Researcher: This site on methylmalonyl-CoA epimerase mixes acidic and polar side chains with hydrophobic patches. How does a nanobody cover the greasy parts without leaving buried polar groups unpaired?

The target sequence is: MPPRIDHVGIATKNLEDSSLLWNLIGLKQGEDEIITEHDVRVRMFQGIDNDSNVTFSKIELIEPLSENSPIAKFISNRGAGIQQIAINVQNIQLVIEKLLKNNFRMINSTPNIGSSGNLVAFVHPESTGGVLVELVQNRLQ

The starting nanobody is: QLQLVESGGGLVQAGGSMRLSCAASHNIDSYNMGWHRQAPGKQRELVAKIDGGSTNYADSVKGRFTISRDNTKNTVYLQMNSLKVEDTAVYYCAALDLKFMHEYWGQGTQVTVSS

Structure prediction before any mutation:
């Protein structure tokens, strides 16, 4: 399986204002999720094909719920916009090893388990031209 | 917000041992956890960290300190052996959220090593 974009995380001041574009483009809006430890509200948008098992990339809108949220601080420092790009990979450990050998700055050098049970690792923005890059390996199916 | 509360600090004789604990208000499986310390008049310095499955230590504490975590209790520990007077500091627990690149800090616990 070749690498693919899993999702793009976009920091926004207002979910309702930011959602209109994605709805008009024809992406299907998912249910909101509140993540209390980070004071954020997350809204996912994804394409759907009724006759296909195709996995579509997702747009993840992230709204801060308080001024203390990391997303509020991101917006204050860098403006609303792309906060991260997540890349789905088949073998996350192999990718991490290759990046470390090529002097990329990893935030974690061993995969962590994300909230969905997927394996995740992050490449520091200093090594990516300024964007946080998430590596995601799906759980075995 | 994720809350971190340190405990276990106090007064200890040089050569002695002490265990610090850090209790988290939420599940910490997806965080990089660490201990930092700040001696009077000095900058805060990293002591030990767990990045996923890997541990790293400051040179000044290698072989004497051990970081560990208990996921069932959402707790991180720092076992400190062979303590020296220069280990006297306020010790802080830190949690780095990888997705948002944000660090959460505890209030700190004082460790005083007497000669």
């Amino acid at each position: 399986m070749p690498p693919r974009i899993d999702h793009v995380g976009i920091a926004t001041k207002n979910l309702e204002d930011s959602s209109l574009l994605w709805n008009l483009i024809g992406l299907k809006q998912g249910e909101d999720e509140i993540i209390t430890e980070h004071d954020v509200r997350v809204r996912m948008f994804q394409g759907i094909d009724n006759d296909s098992n195709v996995t579509f990339s997702k747009i993840e809108l992230i709204e801060p719920l308080s001024e203390n949220s990391p997303i509020a601080k991101f917006i204050s420092n860098r403006g609303a916009g792309i906060q991260q790009i997540a890349i789905n990979v088949q073998n996350i450990q192999l990718v991490i090893e290759k990046l470390l050998k090529n002097n990329f700055r990893m935030i974690n050098s061993t995969p962590n388990i994300g909230s969905s049970g997927n394996l995740v690792a992050f490449v520091h923005p200093e090594s990516t031209g300024g964007v946080l890059v998430e590596l995601v390996q799906n759980r075995l199916q | 917000q994720l809350q971190l509360v340190e405990s276990g600090g106090g007064l200890v004789q040089a050569g002695g041992s002490m265990r610090l604990s850090c209790a988290a208000s939420h599940n910490i499986d997806s965080y990089n956890m660490g201990w930092h310390r700040q001696a009077p008049g000095k900058q805060r310095e990293l002591v030990a960290k767990i990045d996923g499955g890997s541990t790293n230590y400051a040179d000044s504490v290698k072989g004497r300190f051990t970081i560990s975590r208990d996921n069932t209790k959402n707790t991180v520990y720092l076992q400190m052996n062979s303590l020296k007077v220069e280990d006297t500091a306020v010790y802080y627990c830190a949690a780095l959220d990888l997705k948002f690149m944000h660090e959460y800090w505890g209030q700190g616990t004082q460790v005083t090593v007497s000669s």

Modeller: We can compare swaps one at a time against the baseline, the best design so far. Every structure and every effect on binding here is computed, not measured.

Researcher: Begin in the nanobody's CDR3, with Tyr104 to His.

Modeller: Predicted affinity falls. Tyrosine hydrogen-bonds to the target's Glu37 backbone and to His38, and also rests against that histidine. The variant cannot be placed reliably, but its shorter side chain may not reach both partners.

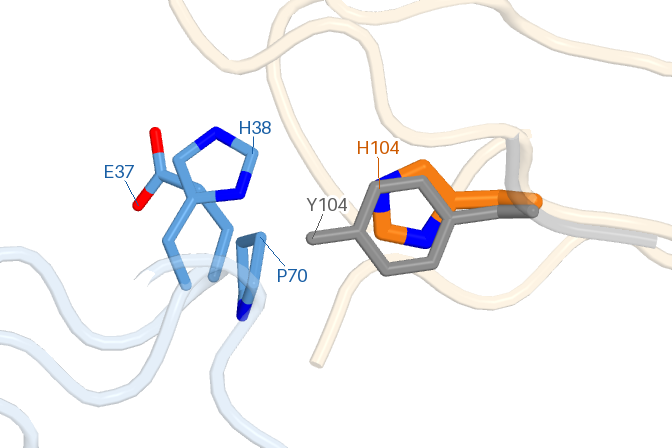
Tyr104 to His, with the old side chain gray, the new one orange, and target Glu37, His38 and Pro70 blue. These views use one predicted model apiece and draw its polar contacts as dashes; the description keeps to bonds found in a majority of the models.

Researcher: What about Met101 to Leu, in the same loop?

Modeller: It ranks about the same, so methionine stays. Both side chains lie against target Ile107, Pro125 and Leu132, suggesting that this hydrophobic patch accepts either shape.

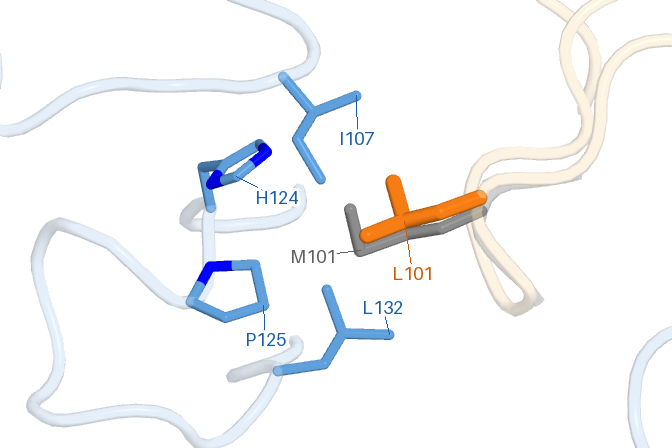
Met101 to Leu beside target Ile107, His124, Pro125 and Leu132.

Researcher: And its neighbour, Phe100 to Met?

Modeller: That is predicted to bind worse. The phenyl ring sits among target His38, Ile62, Pro70 and Ile71. Methionine's placement is uncertain, though a flexible chain plausibly fills that space less well than a broad ring.

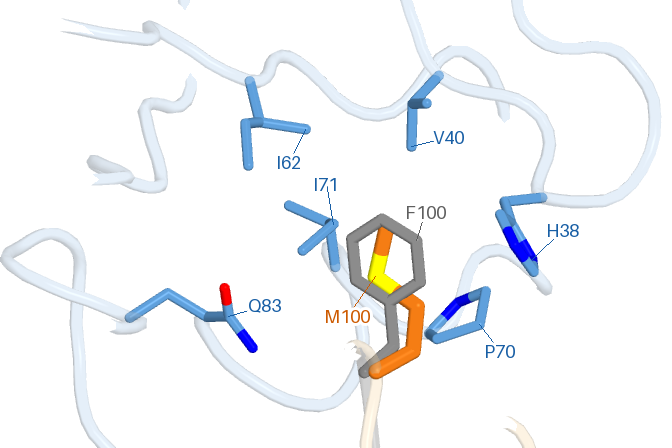
Phe100 to Met near target His38, Ile62, Pro70 and Ile71.

Researcher: How does Asp51 to Ser fare in CDR2?

Modeller: The ranking is essentially unchanged. Aspartate only grazes target Ile107 and Thr110, whereas serine hydrogen-bonds to Asn112. The new bond brings no evident advantage, and the swap is not kept.

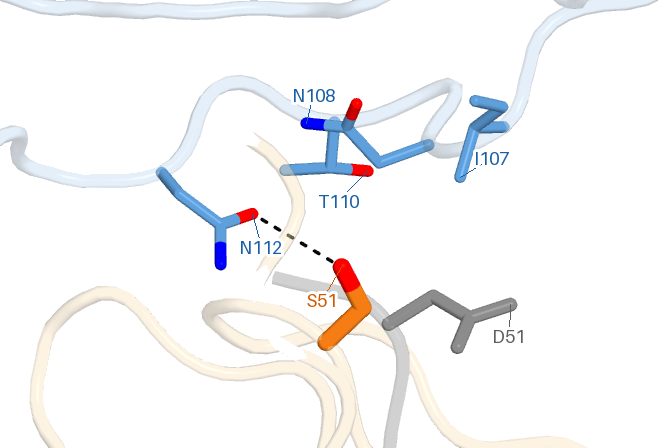
Asp51 to Ser with target Ile107, Asn108, Thr110 and Asn112.

Researcher: Back in CDR3, what does Tyr104 to Asp do?

Modeller: It underperforms in silico, with no dependable bound arrangement. Aspartate lacks the ring that meets target His38, and it would probably bring negative charge close to the target's Glu37.

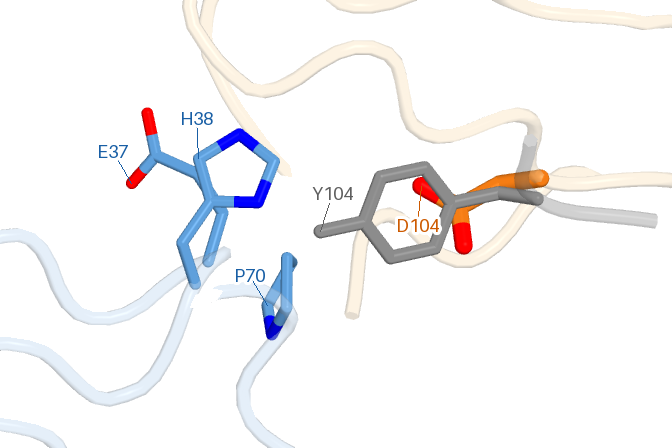
Tyr104 to Asp beside target Glu37, His38 and Pro70.

Researcher: Take Asp29 to Ile, in CDR1.

Modeller: Predicted affinity rises, and Ile29 joins the baseline. Aspartate hardly reaches target Asn112, while isoleucine settles against Ile113 on a target strand. Pairing two hydrophobic side chains likely shields both from water.

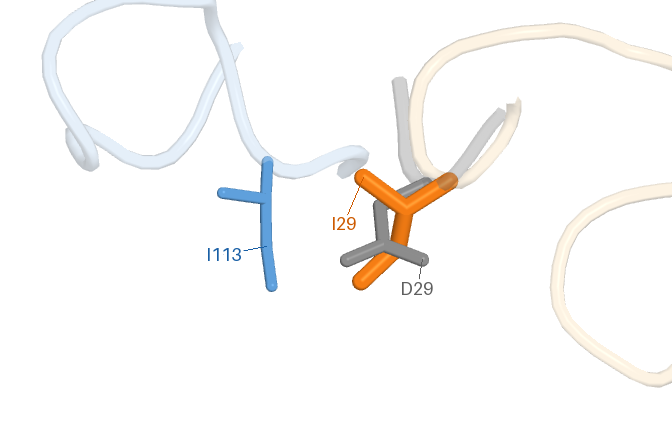
Asp29 to Ile with target Ile113.

Researcher: On that baseline, how does Tyr104 to Leu compare?

Modeller: It ranks worse. Its contacts are unresolved, but leucine's side chain cannot form tyrosine's hydrogen bonds to target Glu37 and His38. Hydrophobic bulk alone seems insufficient here.

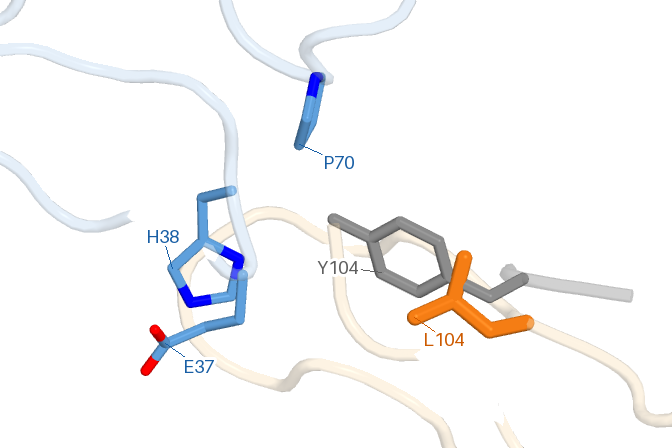
Tyr104 to Leu near target Glu37, His38 and Pro70.

Researcher: What happens with Lys99 to Leu, in CDR3?

Modeller: Predicted affinity falls sharply. Lysine forms a salt bridge with target Glu60 and lies along Gln84 and Phe122, while its backbone hydrogen-bonds to the target's Gln83. No trustworthy structure emerges for leucine. It offers hydrocarbon but no charge, which may leave Glu60 covered without a partner.

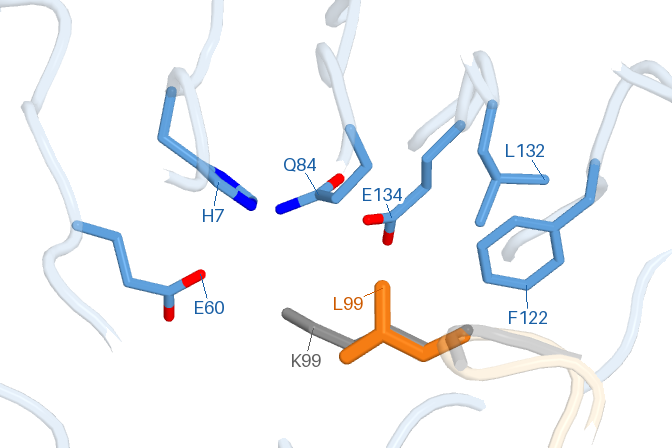
Lys99 to Leu among target Glu60, Gln84, Phe122 and Glu134.

Researcher: And Met101 to Leu again, now with Ile29 present?

Modeller: Once more the ranking holds level, and methionine remains. Here it touches target His124 as well as Ile107, Pro125 and Leu132. Leucine keeps all but His124, so that contact appears dispensable.

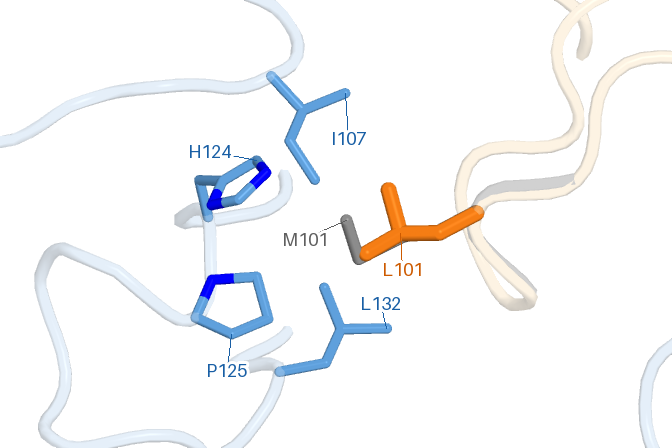
Met101 to Leu with target Ile107, His124, Pro125 and Leu132.

Researcher: What does His26 to Asn do in CDR1?

Modeller: The modelled interface deteriorates. Histidine hydrogen-bonds to target Thr36 and leans on Glu37, whereas asparagine merely brushes Glu37. Elsewhere, binder Asn32 gains a hydrogen bond to the target's Ile107 backbone, and binder Gln1 stops packing against target Asp39. The losses apparently outweigh the gain.

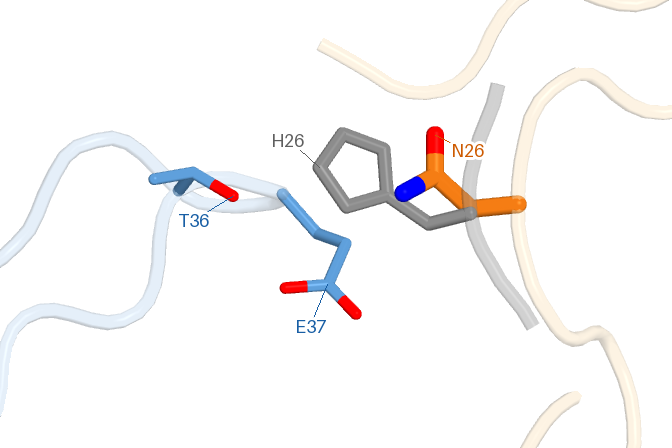
His26 to Asn beside target Thr36 and Glu37.

Researcher: How about His102 to Val, in CDR3?

Modeller: It is predicted to bind far worse. Histidine rests against Pro70 and Lys73 on a target helix. The valine variant has no clear placement, but a short, branched side chain may be unable to span that surface.

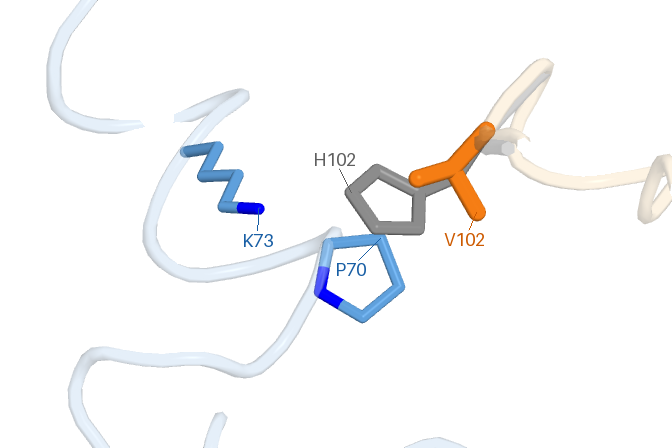
His102 to Val with target Pro70 and Lys73.

Researcher: Where does Tyr104 to Gln rank?

Modeller: Worse than the baseline, and its geometry is uncertain. Glutamine can make hydrogen bonds, but perhaps cannot match tyrosine's reach to the target's Glu37 backbone or its flat face against His38. Together, the substitutions here suggest that ring, length and hydroxyl work as a unit.

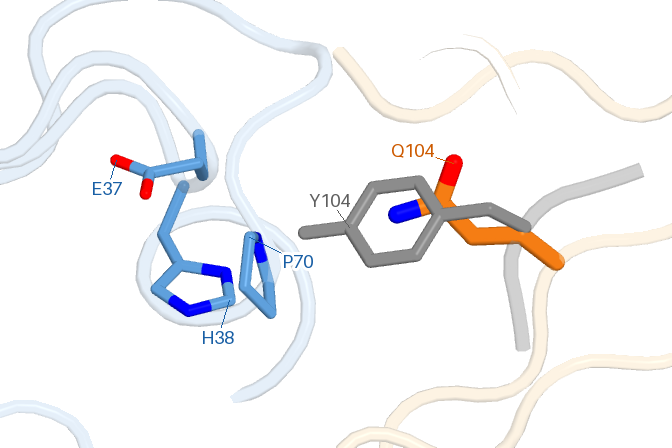
Tyr104 to Gln near target Glu37, His38 and Pro70.

Researcher: What comes of His26 to Lys?

Modeller: It underperforms badly in silico. Lysine might seem a natural partner for target Glu37, yet no convincing complex is predicted. As with asparagine, histidine's fit against target Thr36 and Glu37 may be hard to reproduce, though the contacts don't explain the size of this drop.

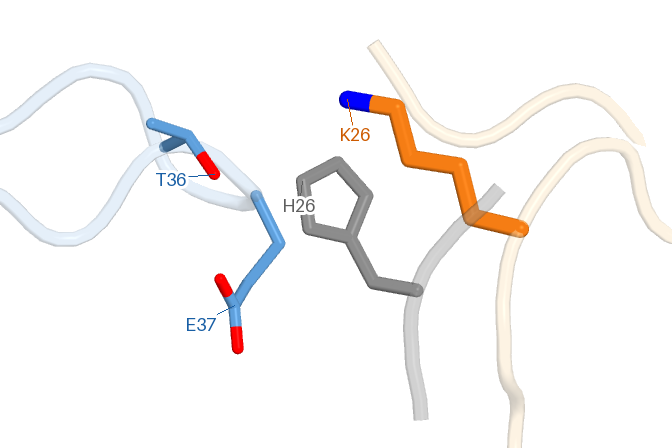
His26 to Lys beside target Thr36 and Glu37.

Researcher: And the round with Met101 to Pro?

Modeller: That ranks far worse, without a reliable structure to inspect. Methionine extends to target Ile107, His124, Pro125 and Leu132. Unlike leucine, proline is probably too short for this patch, and its constrained backbone could distort CDR3.

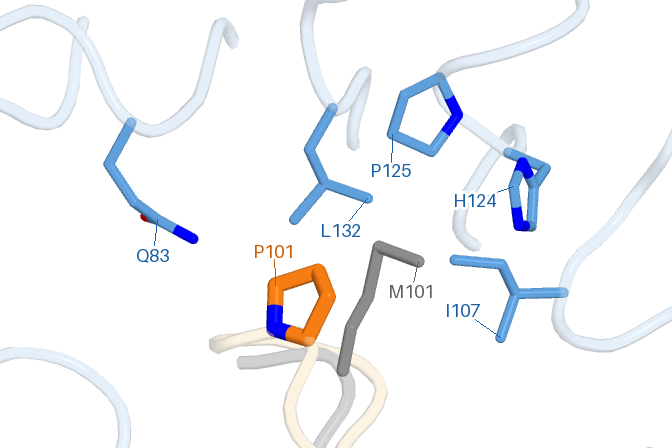
Met101 to Pro among target Ile107, His124, Pro125 and Leu132.

Researcher: Consider Asp97 to Tyr, also in CDR3.

Modeller: It outperforms the baseline in silico and is carried forward. Aspartate both touches and hydrogen-bonds to target His38, while tyrosine keeps only the packing. Binder Ser30 gains a hydrogen bond to the target's Ile113 backbone, and binder Tyr31 gains one to target Glu37, although binder Phe100 loses contact with target Ile62. The benefit may therefore come partly from how CDR1 settles.

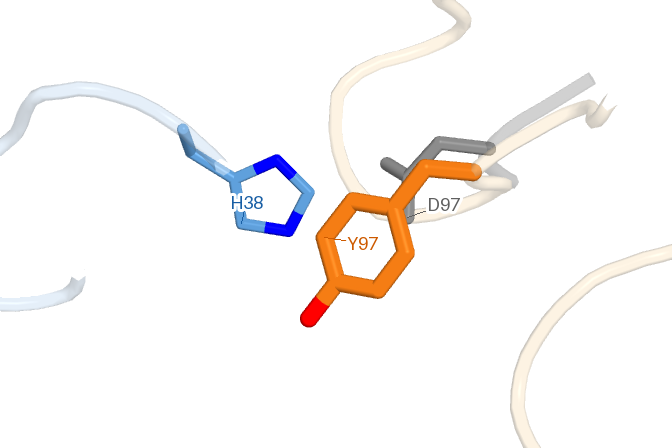
Asp97 to Tyr with target His38.

Researcher: What about the adjacent swap, Leu98 to Pro?

Modeller: The modelled interface improves, so Pro98 enters the baseline. Leucine contacts target Asn108 and Phe122. Proline keeps Phe122 and trades polar Asn108 for hydrophobic Ile107, plausibly a better match for its ring. It might also steady the loop in a suitable shape.

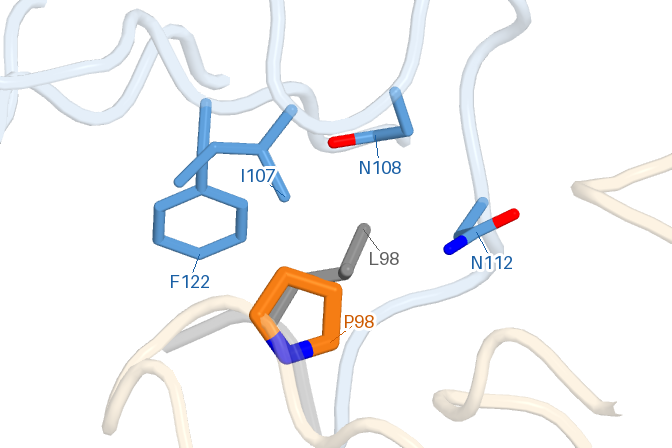
Leu98 to Pro near target Ile107, Asn108, Asn112 and Phe122.

Researcher: And Asn27 to Pro, in CDR1?

Modeller: Predicted affinity scarcely moves, and asparagine is retained. It only skims target Glu37, and proline makes no lasting contact with the target, so little seems to be at stake.

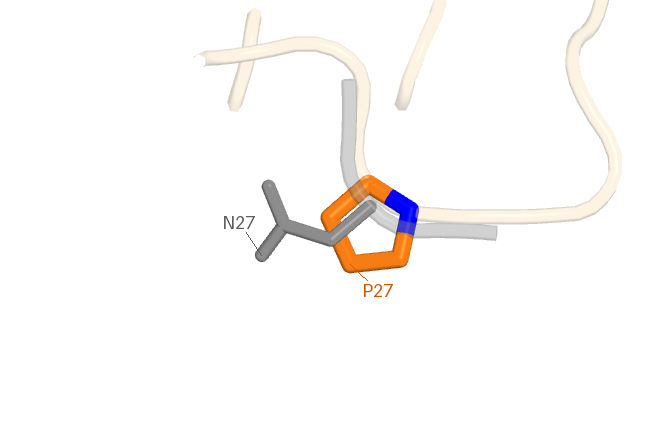
Asn27 to Pro, with no target residue close enough to be drawn.

Researcher: How does Phe100 to Asp fare?

Modeller: The modelled interface deteriorates greatly. In this baseline, phenylalanine meets target His38, Pro70 and Ile71, but aspartate keeps only Pro70. Binder Gln1 also loses its hydrogen bond and packing with target Asp39, and binder Tyr31 loses its bond to target Glu37. A small charged group likely suits this largely hydrophobic surface poorly.

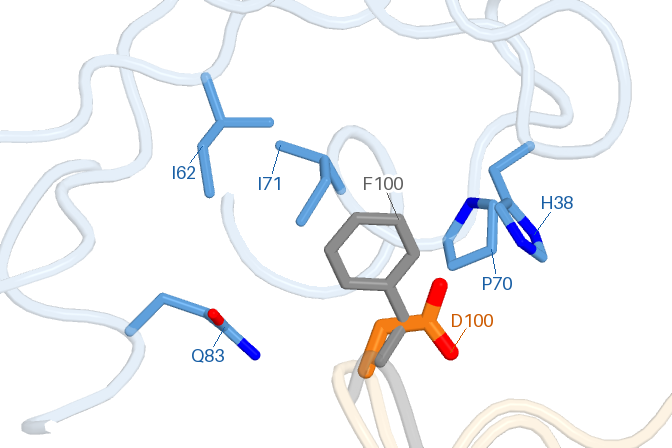
Phe100 to Asp among target His38, Ile62, Pro70 and Ile71.

Researcher: Which design ranks highest overall?

Modeller: The one combining Asp29 to Ile, Asp97 to Tyr and Leu98 to Pro. It ranks far better than the start, and its interface is predicted with moderate confidence.

Its sequence is: QLQLVESGGGLVQAGGSMRLSCAASHNIISYNMGWHRQAPGKQRELVAKIDGGSTNYADSVKGRFTISRDNTKNTVYLQMNSLKVEDTAVYYCAALYPKFMHEYWGQGTQVTVSS

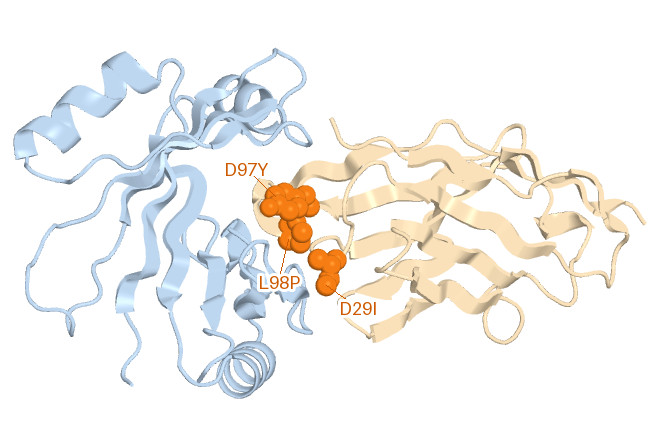
The whole final complex, with the target pale blue, the binder pale orange and the side chains that differ from the start as orange spheres.

Researcher: So what does this target want from a binder?

Modeller: The predictions favor a CDR3 that combines close packing with well-placed polar groups. That means positive Lys99 for target Glu60, aromatic Phe100 and His102 against the helix bearing target Pro70, and Tyr97 and Tyr104 beside target His38. Compact Pro98 and either methionine or leucine at 101 suit the hydrophobic surface around target Ile107.

In CDR1, they favor His26 against target Glu37 and hydrophobic Ile29 against target Ile113. Framework Gln1 and Leu2 add backbone hydrogen bonds to target Thr36 and Glu37, though no swap tests their worth.

They argue against removing the charge at binder position 99, putting proline at 101, or replacing the rings at 26, 100, 102 and 104 with the alternatives tried, especially lysine at 26, aspartate at 100 and valine at 102.